# Designing an antibody Fv against a Hydrogenophaga DUF4124 protein

A valine, the second of a pair just ahead of three consecutive glycines, is the landmark of this site on a DUF4124 domain-containing protein from Hydrogenophaga. Glycines have no side chains, so this loop offers bare backbone next to hydrophobic surface. The structures and effects on binding described here are all computational predictions, not measurements.

Target sequence: MHTRSLAPLLFALALLGAGAPANAADAPPAGAPDIWRWTDRFGHLHYTPKIDIPPERRAFAEPASAPLPPGTTACDAAWNRYRANQACFDAFRVVGGGLKPDAFRYCQELPQPQPCR

Starting Fv: VH: EVKLDETGGGLVQPGRPMKLSCVASGFTFDEYTMNWVRQSPEKGLEWVAQILAKKDGYETYYSDSVKGRFTISRDDSKSSVYLQMNNLRVEDMGIYYCTGAYDYKDYWGQGTSVTVSS VL: DVVMTQTPLSLPVSLGDQASISCRSSQSFFQGNGNNYLRWYLQKPGQSPKVLIYKVSNRASGVPDRFSGSGSGTDFTLKISRVEAEDLGVYFCSQSLRIWHTFGGGTKLEIK

Predicted structure:
Amino acid sequence: MHTRSLAPLLFALALLGAGAPANAADAPPAGAPDIWRWTDRFGHLHYTPKIDIPPERRAFAEPASAPLPPGTTACDAAWNRYRANQACFDAFRVVGGGLKPDAFRYCQELPQPQPCR
Amino acid sequence: EVKLDETGGGLVQPGRPMKLSCVASGFTFDEYTMNWVRQSPEKGLEWVAQILAKKDGYETYYSDSVKGRFTISRDDSKSSVYLQMNNLRVEDMGIYYCTGAYDYKDYWGQGTSVTVSS
Amino acid sequence: DVVMTQTPLSLPVSLGDQASISCRSSQSFFQGNGNNYLRWYLQKPGQSPKVLIYKVSNRASGVPDRFSGSGSGTDFTLKISRVEAEDLGVYFCSQSLRIWHTFGGGTKLEIK
Repeated sequence: MHTRSLAPLLFALALLGAGAPANAADAPPAGAPDIWRWTDRFGHLHYTPKIDIPPERRAFAEPASAPLPPGTTACDAAWNRYRANQACFDAFRVVGGGLKPDAFRYCQELPQPQPCR
Repeated sequence: EVKLDETGGGLVQPGRPMKLSCVASGFTFDEYTMNWVRQSPEKGLEWVAQILAKKDGYETYYSDSVKGRFTISRDDSKSSVYLQMNNLRVEDMGIYYCTGAYDYKDYWGQGTSVTVSS
Repeated sequence: DVVMTQTPLSLPVSLGDQASISCRSSQSFFQGNGNNYLRWYLQKPGQSPKVLIYKVSNRASGVPDRFSGSGSGTDFTLKISRVEAEDLGVYFCSQSLRIWHTFGGGTKLEIK
């Protein structure tokens, strides 16, 4: 995080802005879908609106905007934001695949990250 | 088997109205987003109007070229979608297809011809 | 507005040739929402369009494996490995990322 003018902390690491820790997720704007992440009984990770979480899994779910655990890589954090963003758009998707205009009001367009190593 | 049967096309003078109908069978009609798409030699395939499925609240959308003149509607009890076309113009002529979409599936009728001529 | 640009407009071939048709969108859907609702259609003379490929690369039911779709971002390709007589007609790409649909201008696949 800590980049100041000529402060030696991050210049000792020799990179401006590169490899920065994952941003804390922003709270969604009012009216935006409330996207949560949760794991099903088979270990598969899901991103859905809160209402779509199976009741038995809800106690183990958390908002997709919640801080990620310490030690989360920048790559994993980028994939968390990307998948949450996909779920946000999907909440505005109609039968047949089109997106309602409000999707672009509430959801962030993000590029797909590179695969993690 | 899925079928979409359009009717109501024909010859019409500019400025006059026409109503198209499409009757569907072979799928659960109220779960499908329904569209009208038209085709002309000059413009190719053009989306005209859409009416959403029941779960999406039956919202309607129109291309800018027909907004204010055309009205899409549906009657799920008759498995039918309609296009009321008012104040028809020469540029509206073409073959009008009824289409239905669910997930990635996409069904088209055979089309009905609309000729706008003085 | 999402504009779909198709090339070539006309593609003359001999039977048995490979064919390749390009479709480019003015807006990237892959990066913006993670889903890609790009479809390819074939319209034979006197018929309505029939879907060949959905979601970029998935063949619709009954479509021979000589048809393949590929691409991402803004650039998409339909390939036909060995053109047969029943493959002749006009090919359209289409997207439905937004509520409204847009179509490419078409590519006529025809005999030399």

Numbering is sequential along each chain, not an antibody scheme. Binder residues are marked heavy-chain or light-chain, and unmarked residues belong to the target. Each design is compared with its parent, the best design up to that point.

At the start, the heavy-chain CDRs surround Val94 and Val95, and heavy-chain Glu59 forms a salt bridge with Lys100. Light-chain CDR-L3 hydrogen-bonds to the Leu99 backbone and reaches Phe104, while light-chain Tyr37 rests against Arg93 and Gly97.

## The CDR-L1 edge and the valine pair

Swap in light-chain p.Phe30Arg and p.Gly32Pro, and the binder is predicted to bind much like the parent. Light-chain Phe30 only grazes Tyr82 and Gln112, and the arginine only grazes Glu109, forming no salt bridge. Light-chain Gly32 brushes Phe89, whereas the proline lies against Glu109 and makes a backbone hydrogen bond to Tyr82. The added contacts bring no net gain, so the starting design remains the parent.

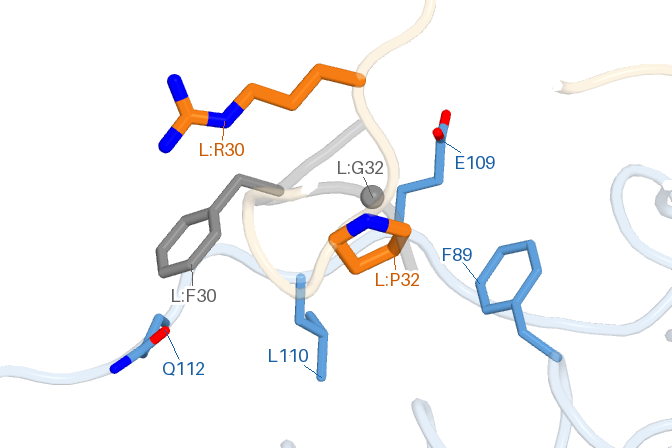
Light-chain p.Gly32Pro and p.Phe30Arg with Phe89, Glu109, Leu110 and Gln112, showing old side chains in gray, new ones in orange and target residues in blue. Only one of the repeated predictions is pictured each time, with dashes for its possible hydrogen bonds; only those that persist from model to model count as bonds in the text.

As far as predicted binding goes, heavy-chain p.Asp56Phe with p.Asp103Ile is highly detrimental. In the parent, heavy-chain Asp56 sits against Val94 and hydrogen-bonds to the Val95 backbone, while heavy-chain Asp103 skims Val95, Gly96 and Gly97. The variant cannot be placed reliably on the target. Large hydrophobic groups may suit exposed backbone poorly, though either mutation could be responsible.

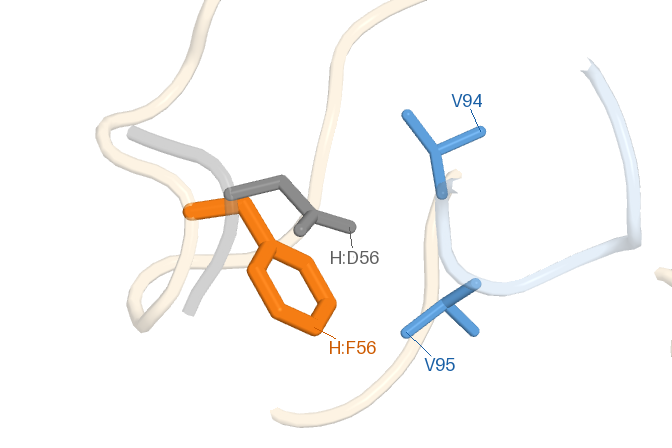
Heavy-chain p.Asp56Phe, overlaid on the parent's pose, with Val94 and Val95.

For the design with heavy-chain p.Thr33Asp and light-chain p.Gln31Ser, the predicted affinity improves. Heavy-chain Thr33 in CDR-H1 hydrogen-bonds to the Val95 backbone; the aspartate instead bonds to the Gly96 backbone and nestles against both valines. Light-chain Gln31 brushes Glu109, and the serine has no lasting contact. Nearby, heavy-chain Asp103 gains a backbone-to-backbone hydrogen bond with Val95, and heavy-chain Ala53 loosens from that valine. A carboxylate is a good partner for backbone NH groups, making the aspartate the likelier contributor, but neither mutation is tested alone. Both are carried forward.

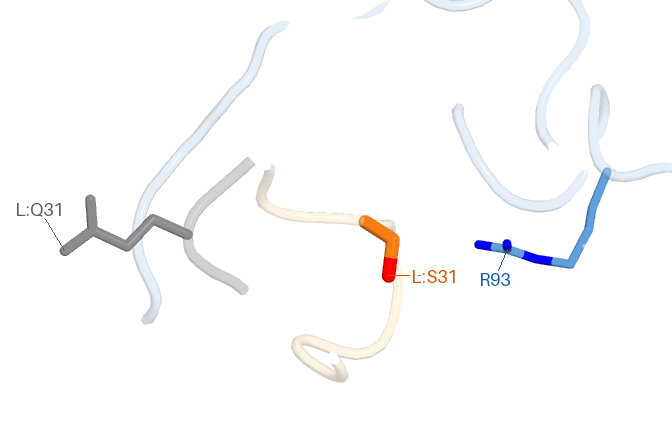
Light-chain p.Gln31Ser with Arg93, the old binder overlaid on the new pose.

With heavy-chain p.Glu31Tyr and p.Asp103Thr, predicted affinity falls far below the parent's. Heavy-chain Glu31 is only marginally in contact with Val95, while heavy-chain Asp103 holds the backbone bond to it. No dependable pose emerges for the variant. Threonine could make the same backbone bond, so the contacts leave the loss unexplained. Both replacements of heavy-chain Asp103 are β-branched and may distort CDR-H3, but each comes with another mutation.

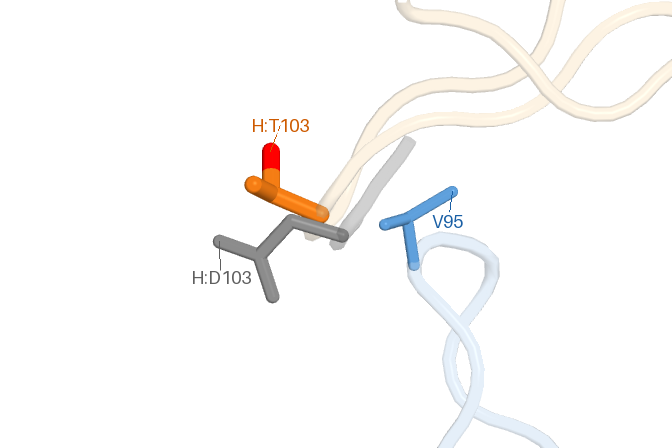
Heavy-chain p.Asp103Thr, superposed on the parent's pose, with Val95.

## Around Val95 and Leu99

For the design with heavy-chain p.Tyr102Asp and light-chain p.Asn33Ile, the modelled interface binds worse. Heavy-chain Tyr102 in CDR-H3 lies against Val95, whereas the aspartate merely skims Val95 and Gly96. Light-chain Asn33 brushes Tyr82 and Gln86, and the isoleucine settles against Phe89, Phe104 and Glu109. Losing the aromatic cover over Val95 may outweigh this new hydrophobic contact.

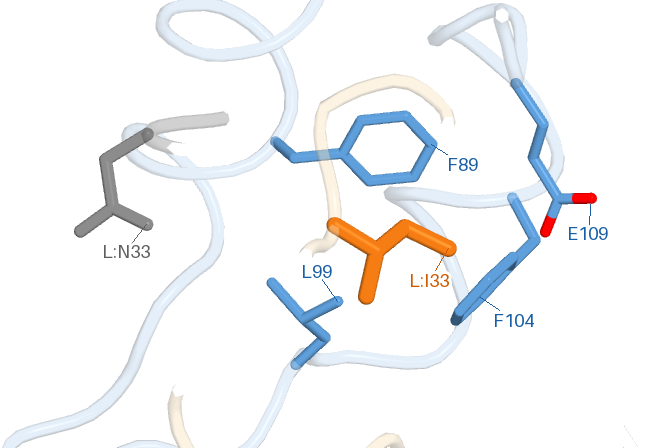
Light-chain p.Asn33Ile with Phe89, Leu99, Phe104 and Glu109, the old binder overlaid on the new pose.

For light-chain p.Ser31Asn with p.Leu97Met, predicted binding is steady. The asparagine grazes Tyr82 and Gln86, where the serine has no stable contact. In CDR-L3, the leucine's faint contact with Leu99 becomes a backbone-to-backbone hydrogen bond with methionine in place. That bond uses no side-chain atoms, and exchanging one hydrophobic residue for another seems to add little. The parent stays.

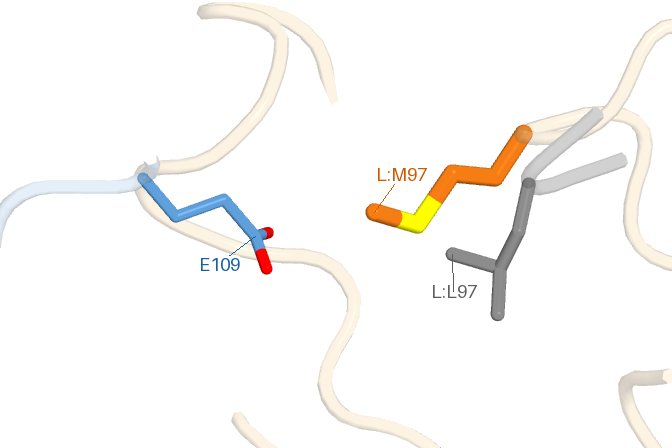
Light-chain p.Leu97Met with Glu109.

Swap in heavy-chain p.Asp33Thr and p.Leu52Tyr, and the binder is predicted to end up much weaker. The first removes the aspartate that touches both valines and bonds to Gly96. The second puts a large ring in CDR-H2 where leucine meets Val94. The variant has no trustworthy pose. Since the starting design accommodates the threonine, crowding by the tyrosine is a reasonable suspicion.

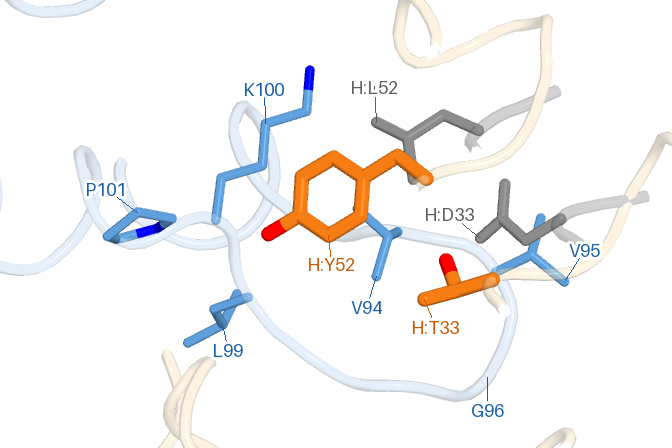
Heavy-chain p.Leu52Tyr and p.Asp33Thr with Val94, Val95, Gly96, Leu99, Lys100 and Pro101.

As far as modelled binding goes, heavy-chain p.Lys55Ala with light-chain p.Ile99Tyr is detrimental. Heavy-chain Lys55 only grazes Val95, but light-chain Ile99 fits against Val94 and Lys100 and pairs its backbone with that of Leu99. The variant's placement is uncertain. Tyrosine may be too large for this enclosed spot, although the loss of the lysine could also matter.

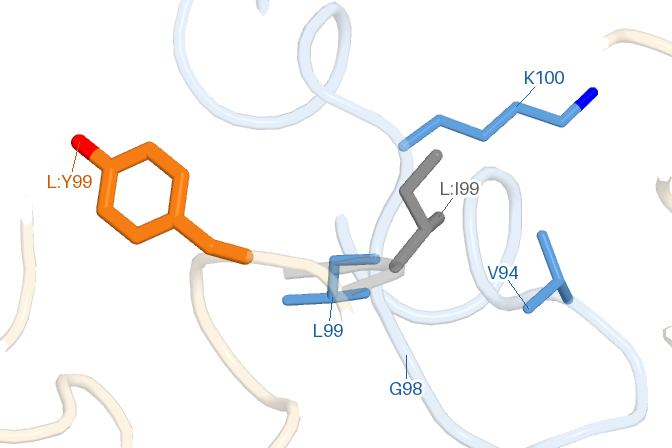
Light-chain p.Ile99Tyr, overlaid on the parent's pose, with Val94, Gly98, Leu99 and Lys100.

## Lys100, Phe104 and the valine loop

For the design with heavy-chain p.Glu59Lys and light-chain p.Phe29Val, the computed affinity declines sharply. In the parent, heavy-chain Glu59 pairs with Lys100, and light-chain Phe29 lies against Leu99, Phe104 and Glu109. No convincing complex is found for the variant. Lysine would put like charges face to face, and valine would leave much of a hydrophobic patch uncovered. Either could explain the drop.

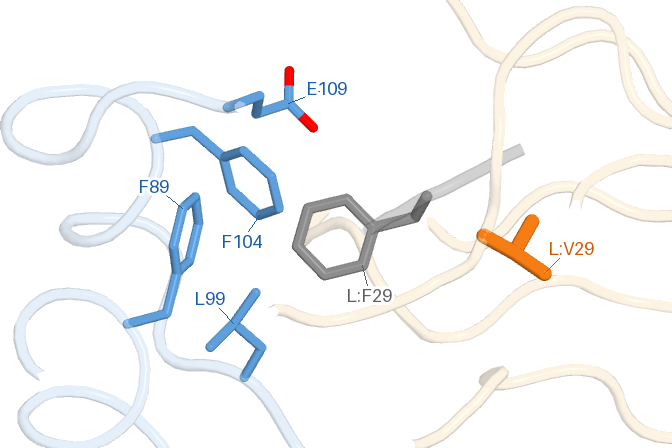
Light-chain p.Phe29Val with Phe89, Leu99, Phe104 and Glu109.

With heavy-chain p.Tyr32Asp and p.Tyr102Leu plus light-chain p.Leu97Ile, predicted affinity is diminished versus the parent. Heavy-chain position 32 grazes Val95 either way, but heavy-chain Leu102 lacks the tyrosine's close contact with it. Light-chain Ile97 gains the backbone bond to Leu99. Heavy-chain Asp33 trades its packing against Val95 for a hydrogen bond to that residue's backbone, and heavy-chain Asp103 loses its own bond there. Both replacements of heavy-chain Tyr102 loosen the hold on Val95, suggesting that the ring matters, though neither is isolated.

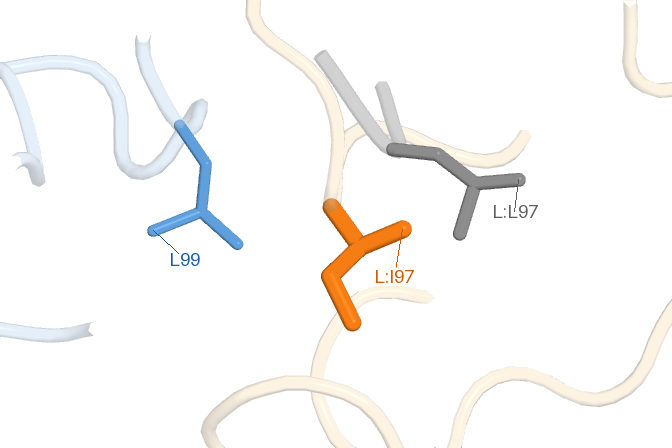
Light-chain p.Leu97Ile with Leu99.

For the design with heavy-chain p.Ala53Val and light-chain p.Leu97Arg, the modelled interface binds better. Valine closes against Val95, which alanine scarcely reaches. Where leucine only brushes Leu99, arginine bonds backbone to backbone with it, lies along Phe104 and forms a salt bridge with Glu109. Its long aliphatic stem and charged tip suit an aromatic residue beside an acid. Heavy-chain Asp33 also gains a hydrogen bond to the Val95 backbone, and both it and heavy-chain Ala101 press against Gly96. The two mutations share the credit and enter the parent.

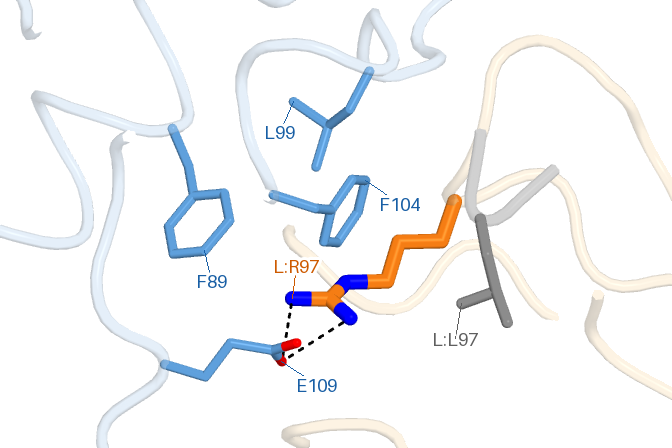
Light-chain p.Leu97Arg with Phe89, Leu99, Phe104 and Glu109.

## The glycine stretch and the rim

For heavy-chain p.Glu31Asp with p.Ala101Leu, predicted binding is unchanged. Either acid only skims Val95, and leucine rests against Gly96 just as alanine does. The larger side chain apparently fits but finds nothing more to grip. The parent is kept.

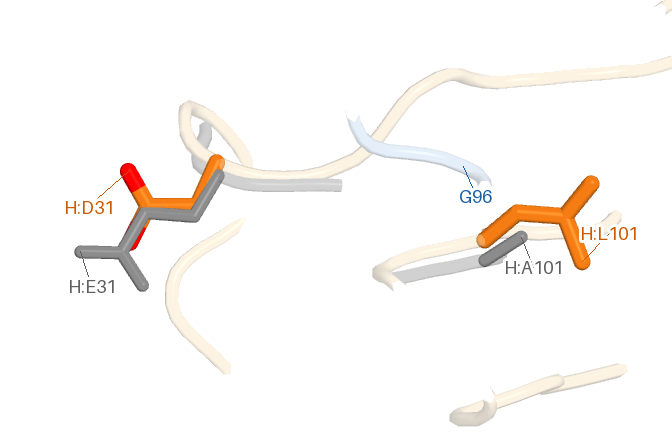
Heavy-chain p.Ala101Leu and p.Glu31Asp with Gly96.

Swap in light-chain p.Arg97Asn and p.Ile99Thr, and the binder is expected to bind about like the parent. Asparagine gives up the arginine's contacts with Leu99, Phe104 and Glu109 and makes a backbone hydrogen bond to Arg93. Isoleucine meets Val94, Gly98 and Leu99, whereas threonine only grazes the latter two and lacks the backbone bond to Leu99. The pose shifts, bringing light-chain Phe30 against Phe89, Leu99 and Phe104. This may compensate, so the salt bridge appears replaceable. Neither mutation is kept.

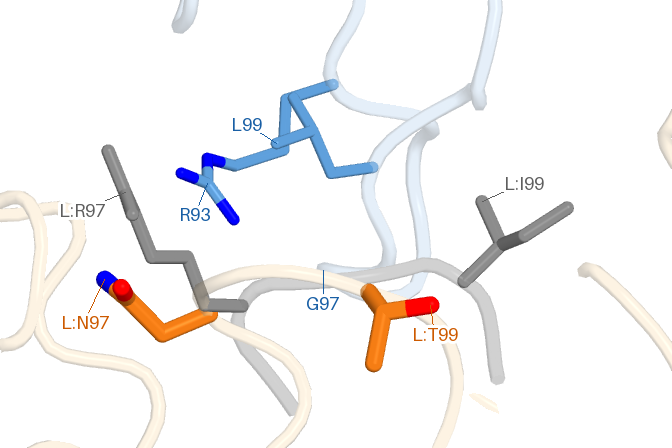
Light-chain p.Arg97Asn and p.Ile99Thr with Arg93, Gly97 and Leu99, the old binder overlaid on the new pose.

As far as predicted binding goes, heavy-chain p.Glu31Asp and p.Ala101Leu with light-chain p.Phe30Leu are neutral. The heavy-chain pair again leaves the Val95 and Gly96 contacts as they are. Light-chain Phe30 spreads over Glu109, Leu110 and Pro111, while leucine just reaches Glu109. Because the heavy-chain pair is neutral by itself, the ring seems dispensable here. The parent is unchanged.

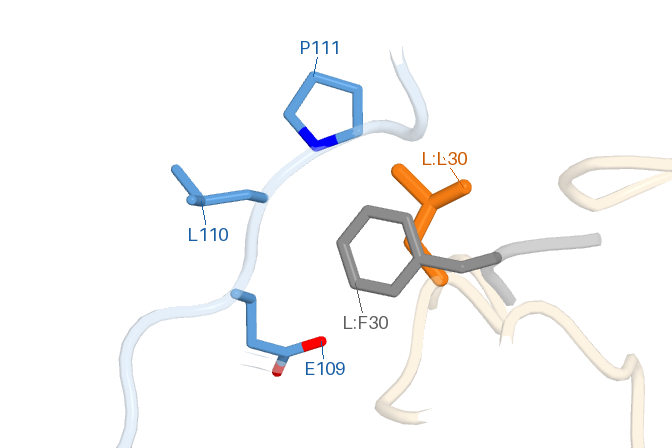
Light-chain p.Phe30Leu with Glu109, Leu110 and Pro111.

For the design with heavy-chain p.Ala101Leu and light-chain p.Phe30Leu and p.Trp100Ser, the predicted affinity improves. Heavy-chain Leu101 keeps the Gly96 contact, and light-chain Leu30 now sits against Glu109 and Pro111, giving up Leu110. Light-chain Trp100 leans on Pro101, whereas serine has no persistent contact. The contacts do not explain the gain. Removing the bulky tryptophan may let CDR-L3 settle, but this design also differs from the previous one in retaining heavy-chain Glu31. All three mutations are carried forward.

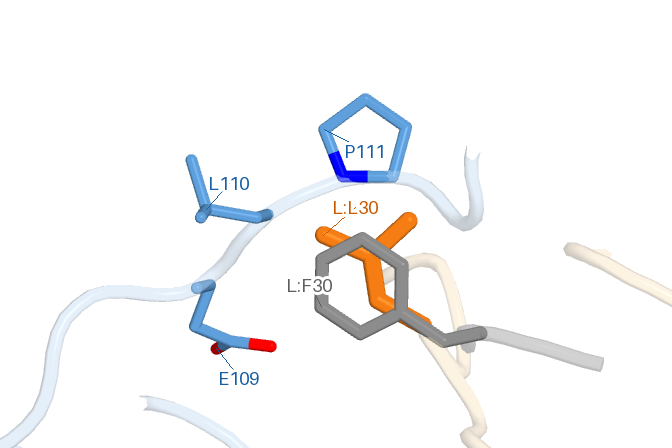
Light-chain p.Phe30Leu beside Glu109, Leu110 and Pro111.

With heavy-chain p.Glu59Tyr and light-chain p.Tyr37Trp, predicted affinity is greatly diminished. The first removes the charge that pairs with Lys100, and the second enlarges the ring lying against Arg93. The variant cannot be positioned with confidence. Both designs that replace heavy-chain Glu59 fare very poorly, which points to the salt bridge, though crowding by tryptophan could contribute here.

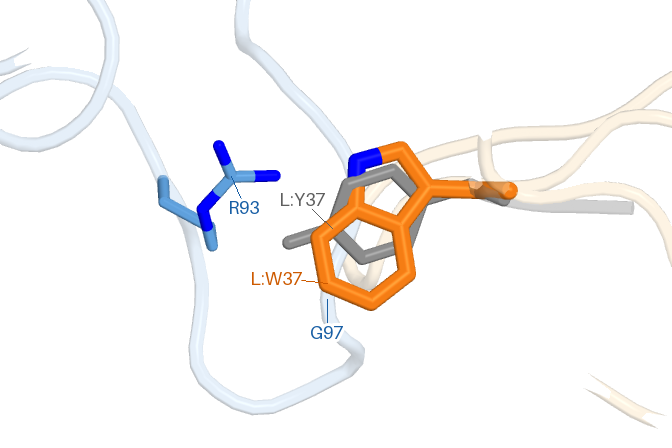
Light-chain p.Tyr37Trp, superposed on the parent's pose, with Arg93 and Gly97.

## The assembled interface

The best design carries heavy-chain p.Thr33Asp, p.Ala53Val and p.Ala101Leu with light-chain p.Phe30Leu, p.Gln31Ser, p.Leu97Arg and p.Trp100Ser. It is predicted to bind far better than the start, with moderate confidence in the modelled interface.

Final Fv: VH: EVKLDETGGGLVQPGRPMKLSCVASGFTFDEYDMNWVRQSPEKGLEWVAQILVKKDGYETYYSDSVKGRFTISRDDSKSSVYLQMNNLRVEDMGIYYCTGLYDYKDYWGQGTSVTVSS VL: DVVMTQTPLSLPVSLGDQASISCRSSQSFLSGNGNNYLRWYLQKPGQSPKVLIYKVSNRASGVPDRFSGSGSGTDFTLKISRVEAEDLGVYFCSQSRRISHTFGGGTKLEIK

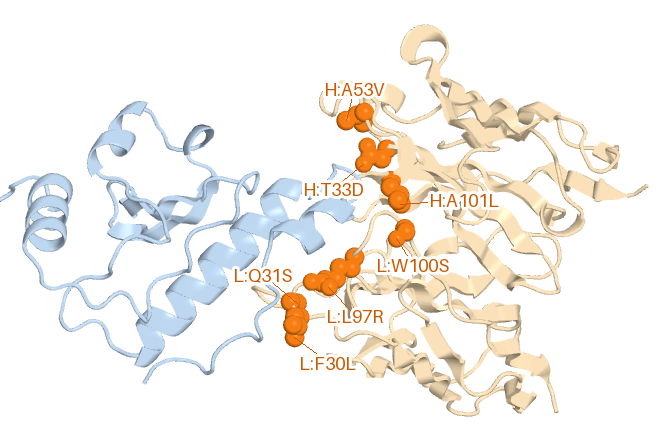
The whole final complex, with the target in pale blue, the binder in pale orange and side chains that differ from the start as orange spheres.

## What the target wants

The predictions favor a binder that covers Val94 and Val95 while satisfying the neighboring backbone. Heavy-chain Asp33 and Asp103 supply hydrogen bonds, and heavy-chain Leu52, Val53 and Tyr102 supply aliphatic and aromatic cover. Beyond the glycines, they favor an acid at heavy-chain position 59 opposite Lys100, with light-chain Ile99 and Arg97 bonded to the Leu99 backbone. That arginine also spans Phe104 and Glu109, although a shifted pose does about as well with asparagine and threonine at these two positions.

Light-chain position 30 and heavy-chain position 101 tolerate different sizes, and a small residue at light-chain position 100 may help. The predictions discourage replacing heavy-chain Glu59, Tyr102 or Asp103, shrinking light-chain Phe29, and introducing larger aromatic side chains at heavy-chain positions 52 and 56 or light-chain positions 37 and 99. These cautions all come from combined mutations, so each remains an inference.